# A minibinder at the tryptophan site of a DUF4192 protein

A tryptophan on a helix is the landmark of this site on a DUF4192 family protein from Coriobacteriales. Beside it lie a β-strand, a pair of aspartates and a loop bearing arginine, glutamate and proline. The binder is a 72-residue miniprotein. All structures and outcomes here are computed predictions, and none has been tested by experiment.

Target sequence: MCLRGGLMISPELDELSCNLIGEALDVLAAGDLLGVVASVLDGQGNRVTCAFEDDGEDVCLEAAHKWVKDLATGARTEPQLGAPMGYAICYSGAVDTGDGFADALMCEFGDKDPRPDYSAFLLVQGTGESFSWSDPAPAGELPSLL

Starting binder: EEKEAENRKFSLSPISSLIELKLESGQSKTGTVRVSLERNGKLLARLEIKFTIEYDENGEIEIDLDITVFPV

The binder's first helix lies across the target's F52, A63 and W67 and reaches the loop from R76 to Q80. Its first strand pairs with the target's strand through backbone hydrogen bonds, from G45 to E53. Each trial edits the binder and is compared with the reference, the best design up to that point.

## 1. S13M and R39L

The binder's S13 hydrogen-bonds to R76 and E78 in the target's loop, while its R39 lies against the target's N46 and hydrogen-bonds to it.

In this variant, predicted recognition of the target is far poorer than in the reference. No reliable binding geometry emerges. Both edits replace hydrogen-bonding side chains with nonpolar ones, but their effects cannot be separated here.

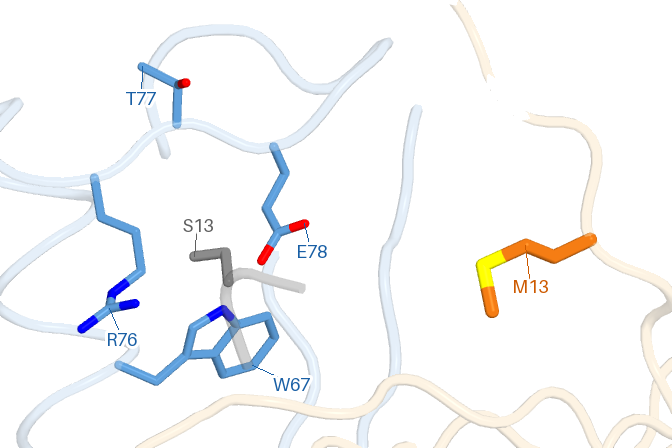
S13M near the target's W67, R76 and E78, with the variant overlaid on the earlier pose, the old side chain gray, the new one orange and target residues blue. Dashes in these pictures mark polar contacts in a single prediction; only those that persist from model to model count as bonds in the text.

## 2. L18M and N40A

L18, on the binder's helix, nestles among the target's F52, D54, C60 and A63. N40, just past the binder's strand, makes a backbone hydrogen bond to the target's G45.

My guess from the prediction is that these edits greatly weaken binding. The variant cannot be placed with confidence. Flexible methionine may fit less well than leucine, or alanine may change how the backbone turns at the end of the strand.

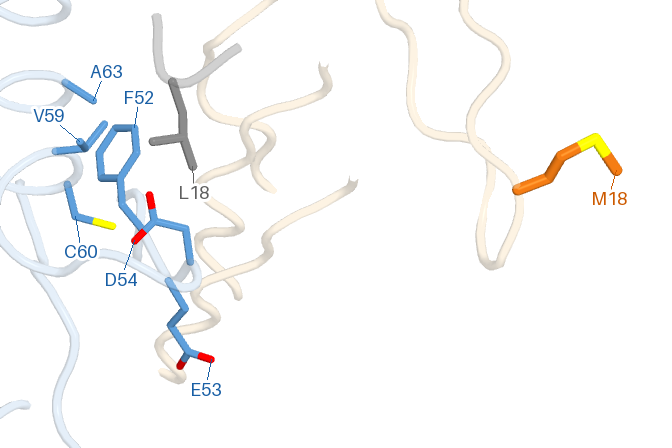
L18M among the target's F52, D54, C60 and A63, overlaid on the earlier pose.

## 3. E20M, L21V, T32Y and R34W

On the binder's helix, E20 forms salt bridges with the target's K66 and R76, and L21 touches V59, E62 and A63. On its strand, T32 and R34 pair with the target's backbone at E53 and A51, and R34 also bridges to E53.

Predicted binding strength seems far lower than for the reference, and the position of the binder becomes uncertain. Removing salt bridges from both helix and strand is a plausible cause, as is crowding by the new aromatic rings.

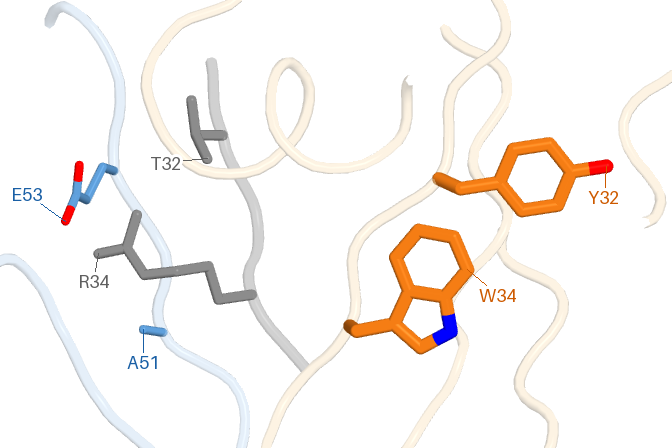
R34W and T32Y beside the target's A51 and E53, overlaid on the earlier pose.

## 4. P14L, S17E, L18D and L37F

The binder's P14 sits against the target's C50, F52 and W67, with L18 nearby at F52 and A63. S17 hydrogen-bonds to the target's R76, and L37 rests on Q80.

The computed binding outcome, with the reference as the point of comparison, is a large loss, with no dependable pose. L18D is a natural suspect, since it puts a carboxylate on a largely nonpolar patch near the target's acidic D54, but the other edits may contribute.

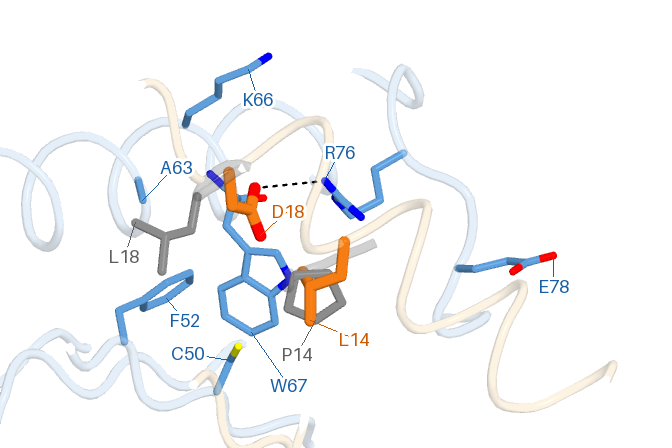
L18D and P14L with the target's C50, F52, A63 and W67.

## 5. S13A and L21F

The binder's S13 hydrogen-bonds to the target's R76 and E78, and its L21 spans V59, E62 and A63 on the target's helix.

With these edits, the modelled complex seems more loosely bound. A13 still touches R76 but makes no hydrogen bonds to it or E78, and F21 reaches only V59. The binder's S11 gains a hydrogen bond to the target's T77 backbone, while its K22 loses a salt bridge to D55 and its V33 leaves F52. The ring may be too bulky to sit between the helices, and alanine offers little in exchange for the hydroxyl.

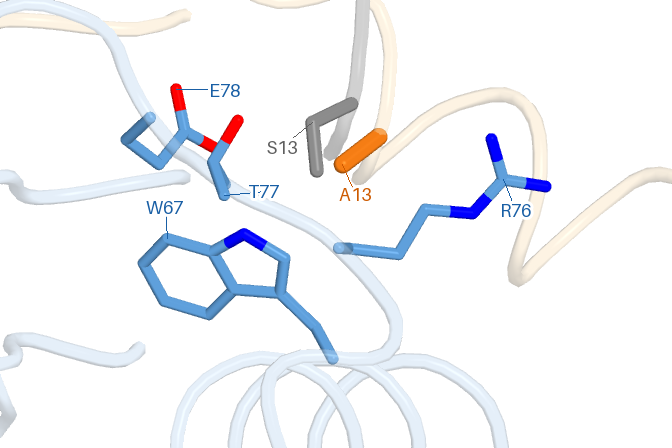
S13A beside the target's W67, R76, T77 and E78.

## 6. L18K, K29F, V35K and E38D

The binder's L18 covers the target's F52 and A63, and K29, in a loop, grazes D55. On the binder's strand, V35 touches the target's C50, while E38 pairs with R47 by backbone and salt bridge, close to the like-charged E23.

Predicted recognition is far poorer than in the reference, and no trustworthy arrangement is found. Lysines at 18 and 35 probably pay heavily to shed water at nonpolar contacts. The shorter aspartate may also struggle to reach R47.

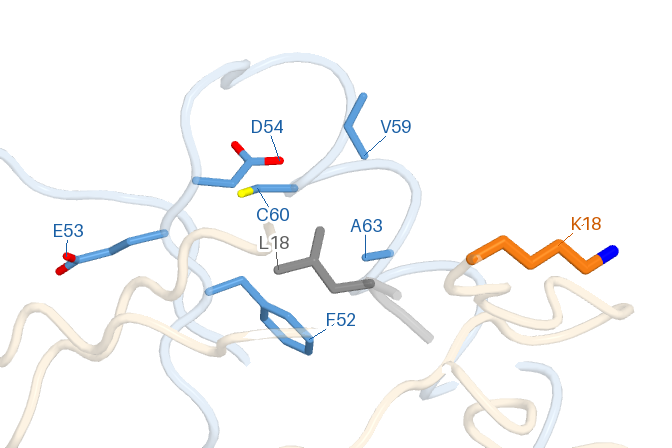
L18K among the target's F52, D54, C60 and A63, overlaid on the earlier pose.

## 7. K9R and R39L

K9, on the binder's helix, only brushes the target's P79 and Q80. The binder's R39 hydrogen-bonds to the target's N46.

I expect that this pair weakens binding severely. Again the binder has no well-defined placement. K9R is conservative and peripheral, so suspicion falls on R39L, which is shared with trial 1 and removes the side-chain bond to N46.

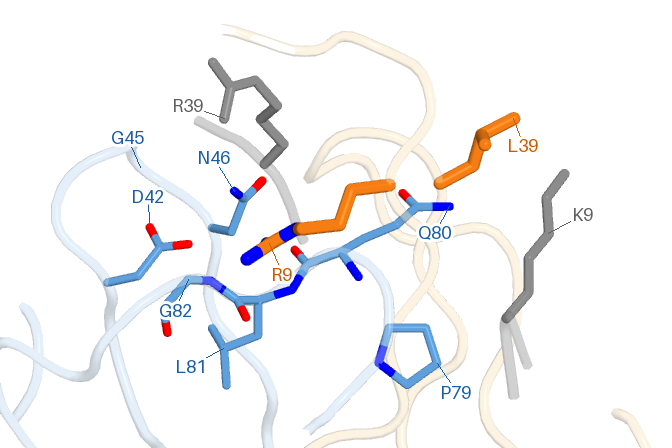
K9R and R39L near the target's N46, P79 and Q80, overlaid on the earlier pose.

## 8. K9R and P14A

The binder's K9 is at the fringe of the target's P79 and Q80, whereas its P14 is central, against C50, F52 and W67.

Predicted binding strength seems higher than for the reference, and both edits are carried forward. R9 has no lasting contact, and A14 keeps the partners of proline. The binder's S13 gains a hydrogen bond to the target's W67, S11 gains one to E78, and S16 meets R76, although contacts with P79, C60 and D54 lapse. Alanine restores the backbone NH that proline lacks and may let the helix settle, though neither edit is tested alone.

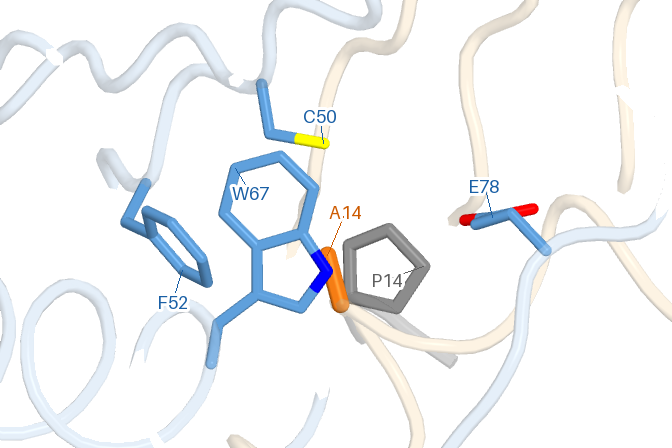
P14A with the target's C50, F52, W67 and E78.

## 9. N7L, S11A, S13E and R39L

The binder's N7 skims the target's Q80. S11 bonds to E78 through its backbone, S13 hydrogen-bonds to W67 and E78, and R39 to N46 and the backbone of Q44.

The predicted outcome against the reference is a loss. The binder shifts, and L7, A11 and L39 hold no stable contact. E13 forms a salt bridge with the target's R76, but the binder's F10, A14 and S16 lose P79, C50 and R76, respectively. The new bridge apparently cannot offset the lost hydrogen bonds and packing.

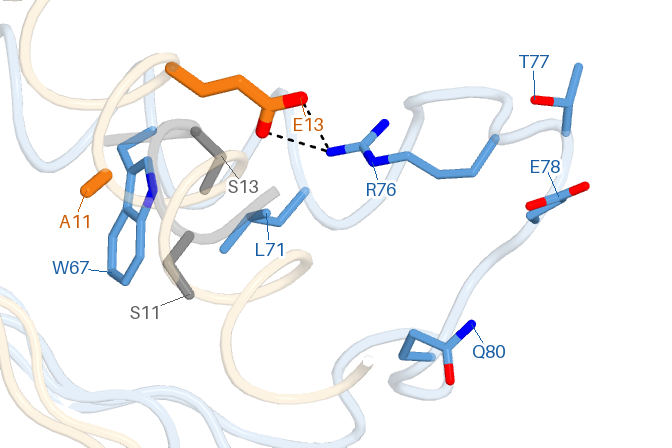
S13E and S11A near the target's W67, R76, E78 and Q80.

## 10. S11A and L18Y

The binder's S11 makes a backbone hydrogen bond to the target's E78, and its L18 lies on F52 and A63.

With these edits, the modelled complex seems more tightly bound, and this variant becomes the reference. A11 has no steady partner. Y18 keeps F52 and A63 and adds hydrogen bonds to D55 and the backbone of E53. The binder's F10 reaches the target's V48 and T32 pairs with E53, while A14 leaves C50 and F52 and S13 loses its bond to W67.

Tyrosine is the likelier source of the gain. Its ring covers the nonpolar patch while its hydroxyl reaches the polar rim, a combination that methionine, aspartate and lysine do not offer.

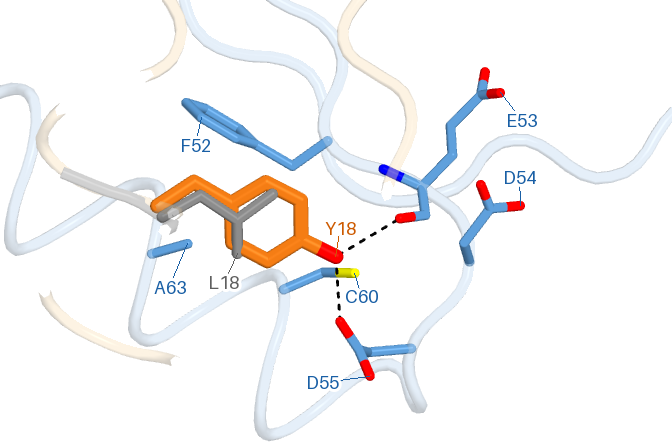
L18Y with the target's F52, E53, D55 and A63.

## 11. S13M and T32S

The binder's S13 touches and hydrogen-bonds to the target's E78. T32 pairs with the backbone of E53 and hydrogen-bonds to D54.

Predicted recognition is about equal to that of the reference, so neither edit is kept. M13 lies against the target's W67, L71 and E78, with a backbone hydrogen bond to W67. S32 keeps the strand pairing but loses the bond to D54, and the binder's E48 comes near the like-charged E53 of the target. Gains and losses may cancel. Methionine is evidently tolerated at 13 in this background, which adds to the suspicion of R39L in trial 1.

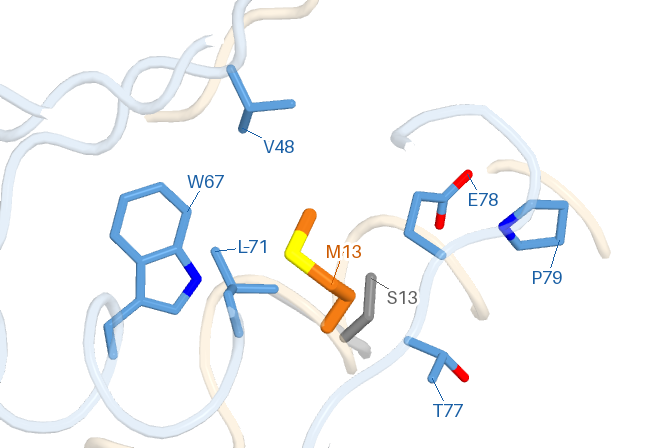
S13M with the target's W67, L71 and E78.

## 12. K22A and N40H

The binder's K22 forms a salt bridge with the target's D55, and its N40 makes a backbone bond to G45.

My guess from the prediction is that these edits weaken binding greatly. H40 preserves the backbone bond, but A22 loses hold of the target. The binder's S17 moves from the target's W67 and D70 toward A63, and F10 leaves V48. Removing the salt bridge may let the helix slip, although a cost from histidine cannot be excluded.

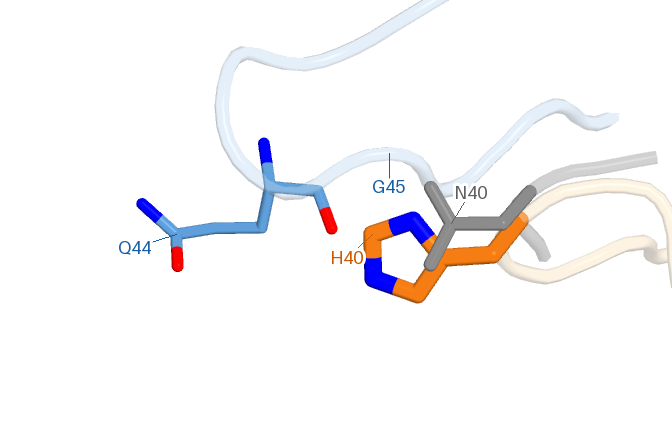
N40H beside the target's Q44 and G45.

## 13. L21R and L37G

The binder's L21 rests on the target's E62 and A63, and its L37 on Q80.

Predicted binding strength seems far lower than for the reference. R21 keeps both partners and adds a salt bridge to E62, while G37 makes only glancing contacts. The binder's S17 and Y18 lose their hydrogen bonds to the target's D70 and D55. Glycine removes packing and favors strands poorly, which may outweigh the added charge pair.

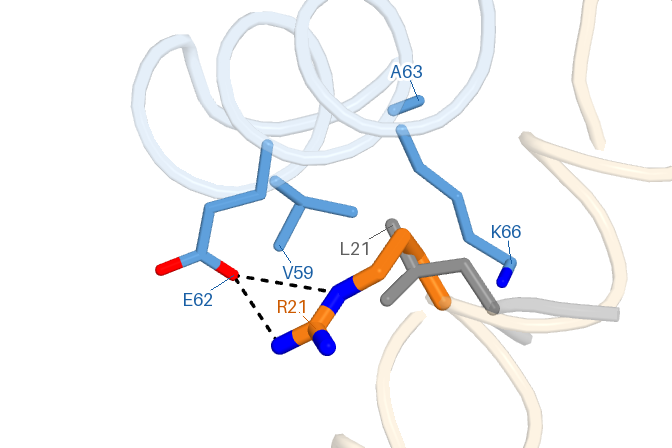
L21R with the target's V59, E62, A63 and K66.

## 14. F10Y and V33A

F10, on the binder's helix, touches the target's V48. V33, on the binder's strand, sits against C50 and F52.

The computed outcome against the reference is a loss. Y10 meets Q80 instead of V48, and A33 scarcely reaches C50 and A51. The binder's S13 regains its bond to the target's W67 and A14 returns to C50, but these gains may not make up for the nonpolar contact that valine supplied.

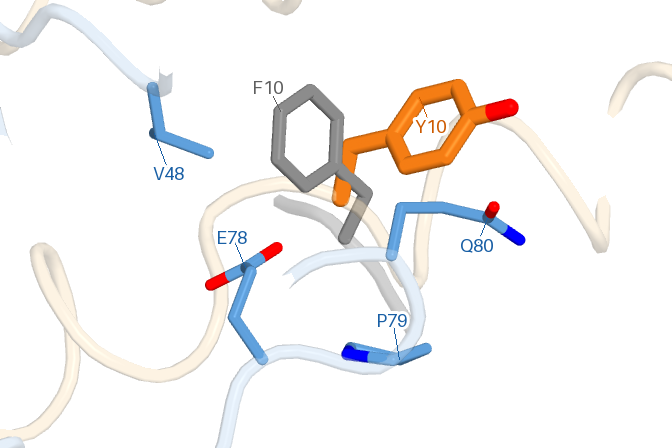
F10Y near the target's V48, E78, P79 and Q80.

## 15. V33I and R39Q

The binder's V33 contacts the target's C50 and F52, and its R39 hydrogen-bonds to N46.

With these edits, the modelled complex seems more loosely bound. I33 and Q39 retain the same partners, so the contacts do not explain the decline. Isoleucine's extra carbon or arginine's lost charge and reach could be responsible.

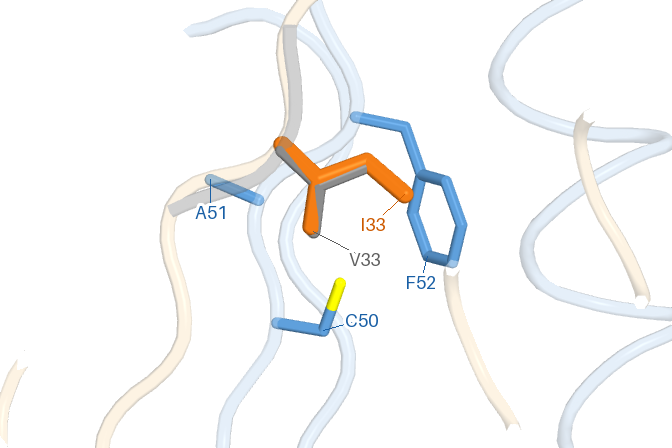
V33I beside the target's C50, A51 and F52.

## 16. F10L, S13M, L21V and G31A

On the binder's helix, F10 touches the target's V48, S13 hydrogen-bonds to E78, and L21 meets E62 and A63. G31, on the binder's strand, lightly contacts E53 and D54.

Predicted recognition is improved over the reference, and all four edits are carried forward. L10 lies against the target's E78, M13 spans W67, L71 and E78, and V21 adds K66 to its partners. A31 remains marginal. The binder's Y18 gains a hydrogen bond to the backbone of the target's D55, and R39 closes against N46.

The helix may fit better with smaller residues at 10 and 21 and a longer nonpolar one at 13. Credit belongs to the combination, since S13M and L21V have both appeared in variants that brought no gain.

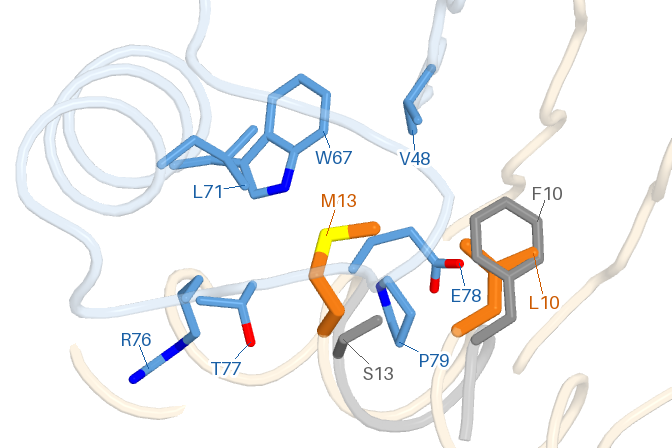
S13M and F10L with the target's V48, W67, L71 and E78.

## 17. Q27M and S36T

Q27, in a binder loop, grazes the target's D55 and V59. The binder's S36 pairs with the backbone of the target's T49.

I expect that these edits leave binding essentially unchanged, and the reference stands. M27 only brushes D55, and T36 keeps the backbone pairing. One position is peripheral and the other binds through its main chain, which probably explains the tolerance.

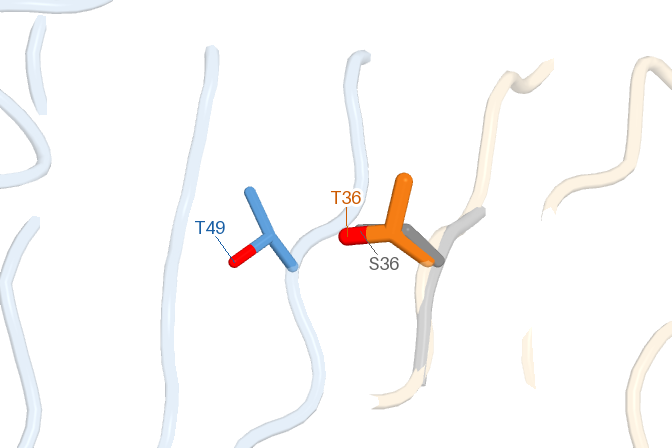
S36T beside the target's T49.

## The resulting design

The best design is that of trial 16, carrying K9R, F10L, S11A, S13M, P14A, L18Y, L21V and G31A. Its interface is modelled with confidence, and its predicted binding is far better than that of the starting binder.

Final binder: EEKEAENRRLALMAISSYIEVKLESGQSKTATVRVSLERNGKLLARLEIKFTIEYDENGEIEIDLDITVFPV

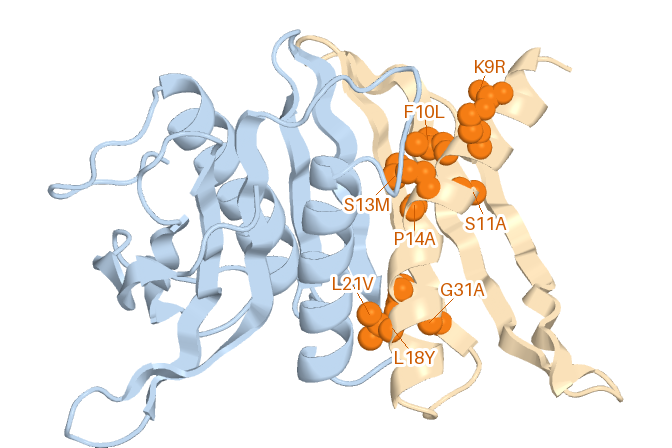
The whole final complex, with the target pale blue, the binder pale orange and the side chains that differ from the start as orange spheres.

## What the target asks of a binder

The predictions favor a strand paired with the target from G45 to E53, alongside a helix covering F52, A63 and W67. On the binder's strand, they favor valines at 33 and 35 over the target's C50 region, leucine at 37 against Q80, and R34 and E38 opposite E53 and R47. Every variant that replaces the binder's R39, the partner of the target's N46, is predicted to bind less well.

On the binder's helix, they favor tyrosine at 18 to join the target's F52 patch to its polar rim, methionine at 13 against W67 and L71, alanine at 14, and aliphatic residues at 10 and 21. Polar contacts border these: the binder's S17 with the target's D70, E20 with K66 and R76, and K22 with D55.

The features to avoid are charges at binder positions 18 and 35, a ring or arginine at 21, truncated side chains at 22, 33 and 37, and new salt bridges gained at the expense of existing contacts. Because every trial combines edits, each of these preferences is an inference.